# Shaping a minibinder against YjbR

The site on YjbR, a protein from Promicromonosporaceae, poses a mixed chemical problem: aromatic rings lie among positively charged and small polar side chains, many of them on loops. A binder has to cover the greasy surfaces without stranding the polar groups away from water. All structures and binding outcomes here are computed predictions, and none has been measured.

The target sequence, which may be one domain of the protein: MATYDDVARLALALPETTEGMSWRHRAWSVAGKSFAWERPFSKADIKRFGDEPVPAGPILGVMVDDLGDKEAVLAEARPGYFTIPHFNGFPAVLVQLDVVSDADLREALVDAWLAKAPSDLAERHADELG

The starting design, a 67-residue minibinder: SKLAKLGFSEEDYESEEGRRRIVDSVLSRLKEKGIKLSEEQEKALRRQAEGEEDFDIQIIEWFIEQI

Each round mutates the incumbent, the best design so far, and is judged against it.

## Round 1: E53R

What happens when E53R reverses a charge in the binder's loop between helices 4 and 5? Predicted affinity holds steady. Glu53 hydrogen-bonds through its backbone to target Ser42, whereas Arg53 only grazes that residue. The sign of this charge seems to matter little, and the starting design remains the incumbent.

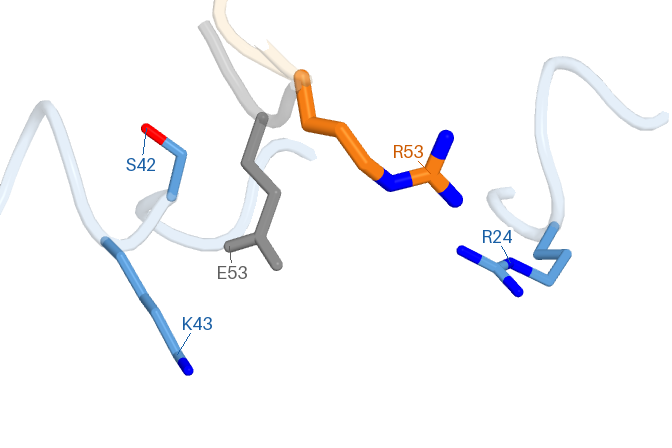
E53R beside target Arg24, Ser42 and Lys43, with the old side chain gray, the new one orange and target residues blue. Dashes in these pictures mark polar contacts in a single prediction; a bond that most other predictions lack is treated as absent in the text.

## Round 2: Y13Q

How does Y13Q, trading a ring for an amide in binder helix 2, fare? Predicted binding is about the same, so Tyr13 stays. Both side chains rest against target Trp23, which suggests that this contact does not require an aromatic partner.

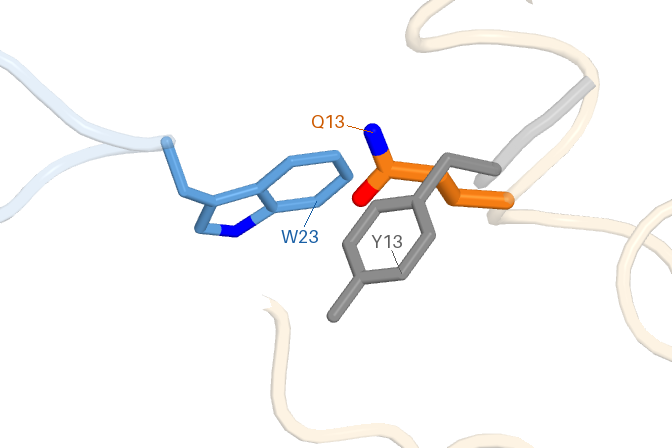
Y13Q next to target Trp23.

## Round 3: Q58K

What does Q58K do by adding a positive charge to binder helix 5? It brings neither a predicted gain nor a loss. Gln58 hydrogen-bonds to target Ser22 and lies against target Trp37. Lysine keeps the ring contact and bonds to target Ser34 instead, so one polar link may substitute for another. The incumbent keeps Gln58.

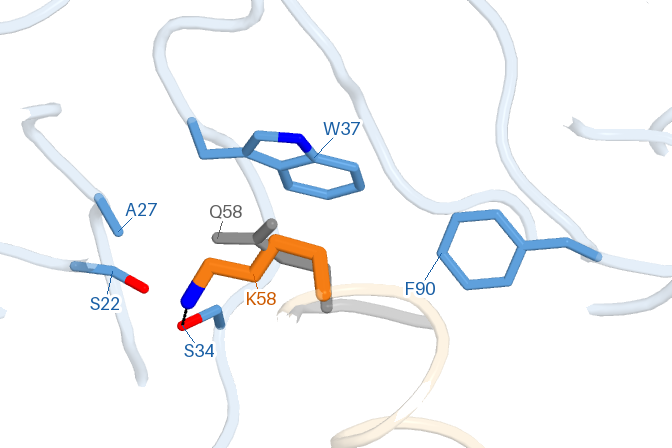
Q58K among target Ser22, Ser34 and Trp37.

## Round 4: E14F

Does E14F, replacing an acid with a ring in binder helix 2, shift the prediction? Modelled affinity scarcely moves, and Glu14 stays. Glutamate touches target Trp23, while phenylalanine reaches target Arg24 too. However, binder Phe55 loses contact with target Trp23, and binder Ile57 with target Ser22, possibly offsetting the addition.

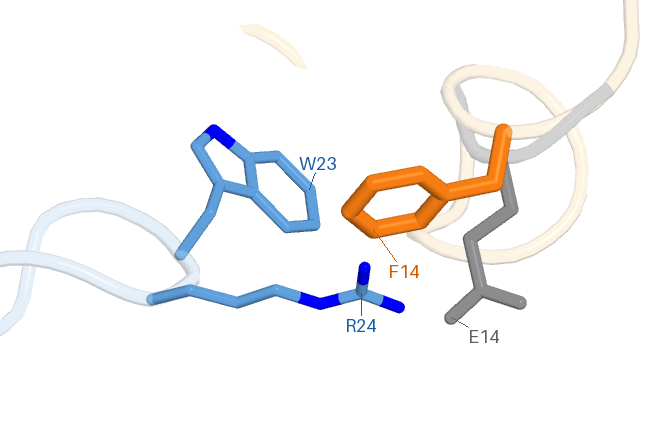
E14F beside target Trp23 and Arg24.

## Round 5: Q58L

What follows when Q58L makes this helix 5 position nonpolar? The mutation is predicted to impair binding and is dropped. Leucine still touches target Ser22 and Trp37, but its side chain cannot hydrogen-bond. Since glutamine and lysine each bond to a target serine, the position probably needs a hydrogen-bond donor.

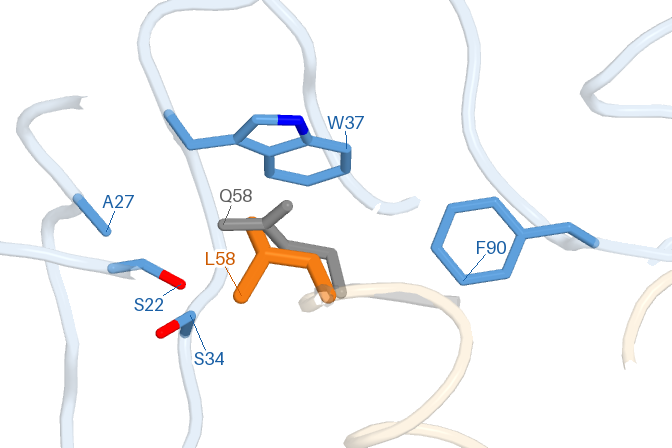
Q58L among target Ser22, Ser34 and Trp37.

## Round 6: F55E and I59N

How does the binder respond to F55E in its loop together with I59N in helix 5? The predicted loss is large, and neither is kept. In the incumbent, Phe55 lies against target Trp23, and Ile59 against target Phe87 and Phe90. The variant cannot be placed reliably, so its contacts are unknown. Polar replacements plausibly remove hydrophobic cover from these rings, but the damage cannot be assigned to either mutation alone.

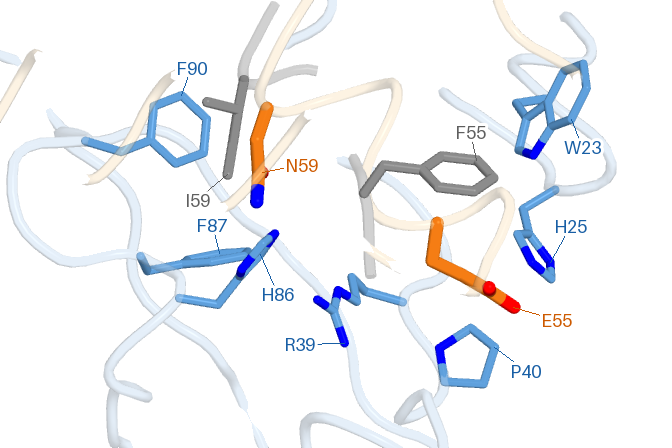
F55E and I59N laid onto the earlier design's pose, near target Trp23, Phe87 and Phe90.

## Round 7: A44L

What comes of A44L, which enlarges a side chain in binder helix 4? Predicted affinity increases, making this the new incumbent. The binder's Ala44 hardly reaches target Asn88, whereas Leu44 settles against target Gly89 and Phe90. The longer hydrocarbon probably buries more of that nonpolar surface. New hydrogen bonds from binder Arg47 to the backbone of target His86 and Asn88 are a weaker explanation, since they also appear with E14F and Q58L.

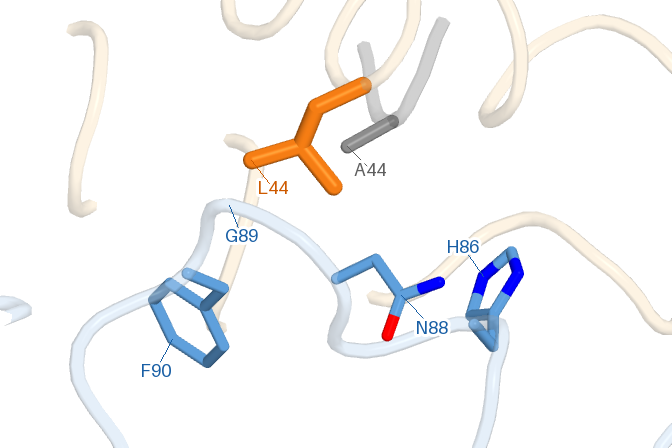
A44L facing target His86, Asn88, Gly89 and Phe90.

## Round 8: W62Y

Does the smaller ring of W62Y in binder helix 5 make a difference? Predicted binding stays level, and Trp62 is retained. Tryptophan contacts target Met63, Phe90 and Pro91. Tyrosine gives up Met63 but keeps the others, so a smaller aromatic appears sufficient.

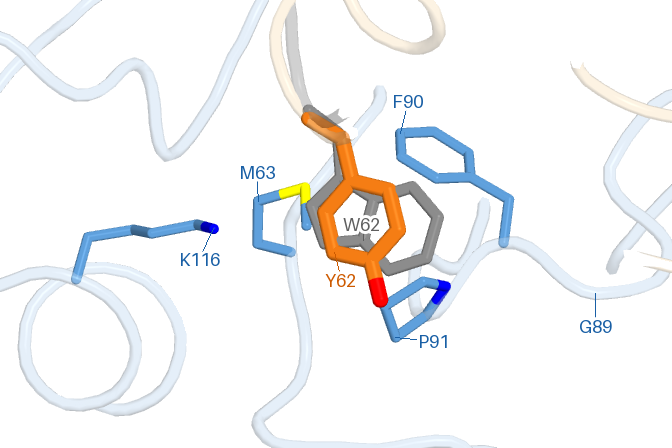
W62Y near target Met63, Phe90 and Pro91.

## Round 9: E10D and L44I

What is the effect of pairing E10D in binder helix 2 with L44I in helix 4? Computed affinity is essentially unchanged, and the incumbent stands. Glu10 rests on target Trp23, which the shorter aspartate only brushes. Ile44 preserves leucine's contacts with target Gly89 and Phe90 and adds Asn88. Either branched hydrocarbon seems to fit, although the pairing could hide opposing effects.

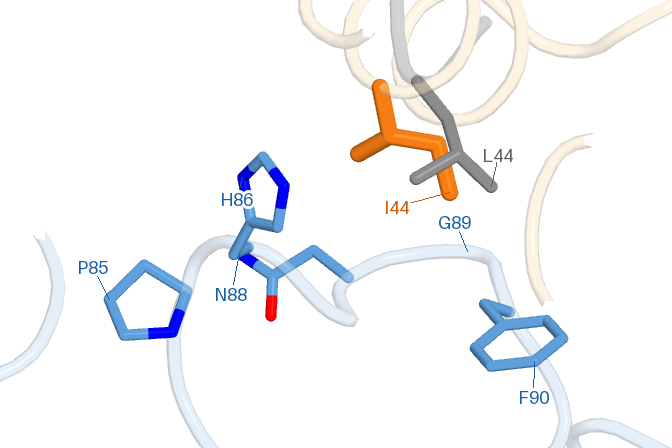
L44I facing target Asn88, Gly89 and Phe90.

## Round 10: K2L and E53N

Where do K2L in binder helix 1 and E53N in the loop lead? Together they are predicted to improve binding, and both enter the incumbent. Lys2 hydrogen-bonds to the backbone of target Gly32, which Leu2 merely skims. Asn53 keeps glutamate's backbone bond to target Ser42 but sheds its contacts with target Lys43 and Ala44.

These local losses do not explain the predicted gain. A new hydrogen bond from binder Glu14 to target Trp23 may contribute, and neither mutation can take the credit alone.

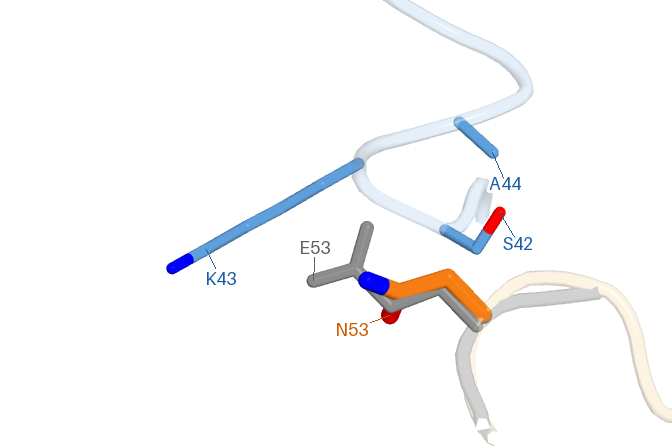
E53N beside target Ser42, Lys43 and Ala44.

## Round 11: N53L

And if N53L puts a hydrocarbon at that loop position? Predicted affinity decreases, so Asn53 stays. Leucine leans on target Lys43 and lacks the backbone bond to target Ser42, while binder Glu14 loses its polar links to target Trp23 and Arg24. Arginine also forgoes the Ser42 bond without a penalty, so the likelier problem is a greasy side chain in polar surroundings.

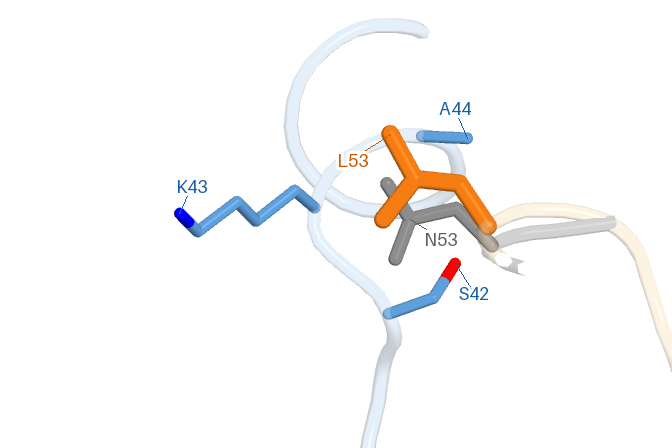
N53L beside target Ser42, Lys43 and Ala44.

## Round 12: E52N

How does E52N, which shortens and neutralizes the neighboring binder residue, turn out? It gives a predicted loss and is set aside. Glu52 lies against target Trp23 and Arg24 and forms a salt bridge with the arginine. Asn52 makes no lasting contact with the target, suggesting that reach, charge or both matter.

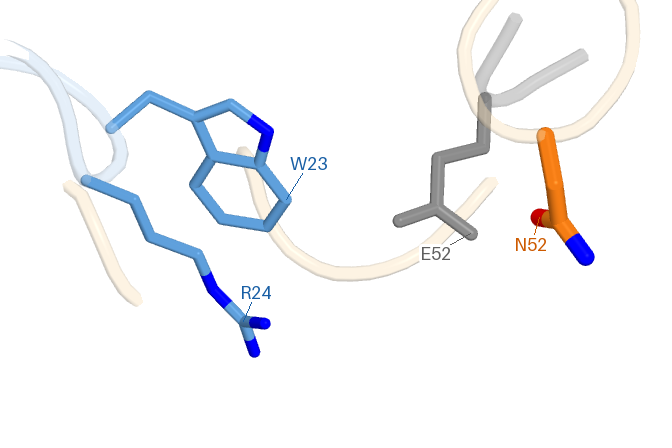
E52N near target Trp23 and Arg24.

## Round 13: Y13S and N53D

What results from combining Y13S in binder helix 2 with N53D in the loop? Predicted binding is much as before, and neither is adopted. Serine, like tyrosine, touches target Trp23. Asp53 loses the backbone bond to target Ser42 and only skirts that stretch of the target. Binder Glu52 loses its salt bridge too, but binder Glu10 and Ile57 gain contact with target Trp23, perhaps compensating.

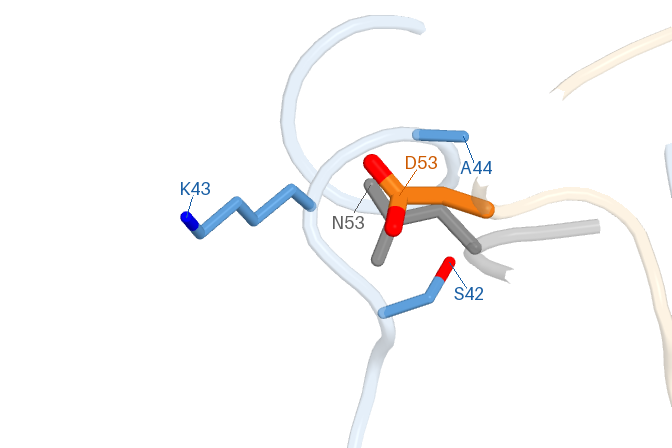
N53D beside target Ser42, Lys43 and Ala44.

## Round 14: E14D

Does shortening an acid in binder helix 2 with E14D matter? There is no clear change in predicted affinity, so Glu14 remains. Aspartate keeps the hydrogen bond to target Trp23 and the salt bridge to target Arg24. It loses glutamate's packing against the ring, which appears dispensable.

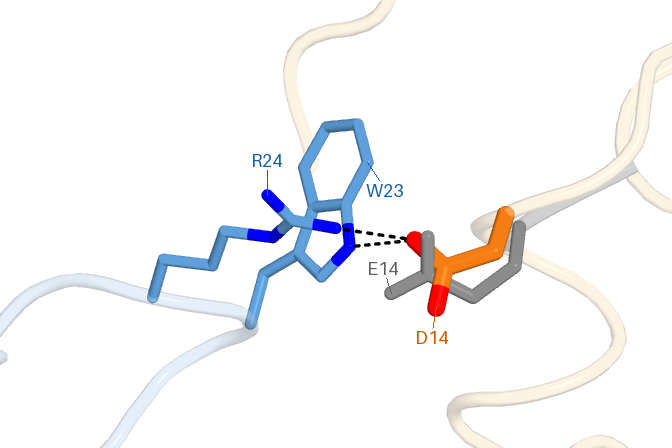
E14D next to target Trp23 and Arg24.

## Round 15: E52M

What if E52M gives the binder's loop a long, uncharged side chain? This is predicted to diminish binding, and Glu52 stays. Methionine still reaches target Trp23 but loses both packing and charge pairing with target Arg24. Taken with E52N, this suggests that engaging the arginine matters and that length alone is insufficient.

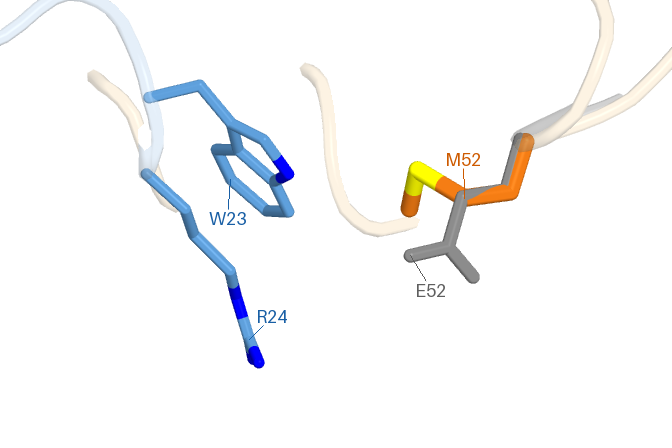
E52M near target Trp23 and Arg24.

## Round 16: Q48N

How does Q48N, shortening an amide in binder helix 4, compare? The result is a predicted loss, so Gln48 is kept. Both side chains make only glancing contact with target His86, which leaves the outcome unexplained locally. Indirect effects are possible: binder Glu14 loses hold of target Trp23, and binder Asp54 comes near the like-charged target Asp45.

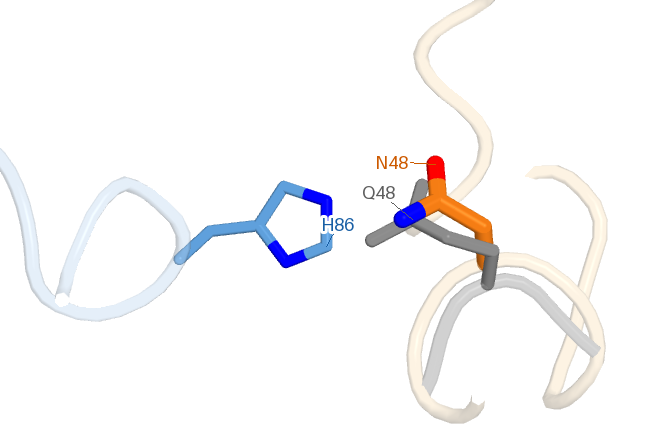
Q48N beside target His86.

## The resulting design

The best design is the incumbent from round 10, carrying K2L, A44L and E53N. It shows a large predicted gain over the start, and its interface is modelled with confidence.

Its sequence: SLLAKLGFSEEDYESEEGRRRIVDSVLSRLKEKGIKLSEEQEKLLRRQAEGENDFDIQIIEWFIEQI

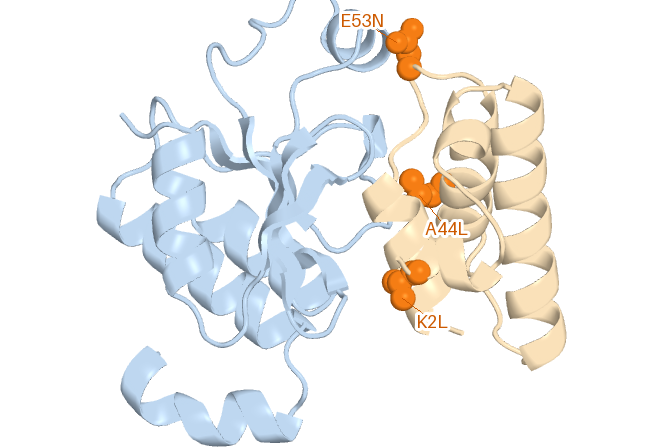
The whole final complex, with the target pale blue, the binder pale orange and side chains that differ from the start as orange spheres.

## What this target wants from a binder

The predictions favor hydrophobic cover for the target's aromatic rings. That means leucine, or probably isoleucine, at binder position 44 and an aromatic at 62, both against target Phe90. It also means keeping binder Phe55 on target Trp23 and binder Ile59 on target Phe87 and Phe90.

Among polar binder positions, they favor a hydrogen-bond donor at 58, glutamate at 52 facing target Arg24, glutamine at 48 and a polar residue at 53. Binder Asp54, Asp56 and Glu65 form modelled salt bridges with target Arg48, Arg39 and Lys116, respectively, though no mutation tests them. Binder positions 13 and 14 appear tolerant.

The changes to avoid, by these predictions, are leucine at binder position 53 or 58, an uncharged replacement at 52, asparagine at 48 and, above all, making 55 and 59 polar together.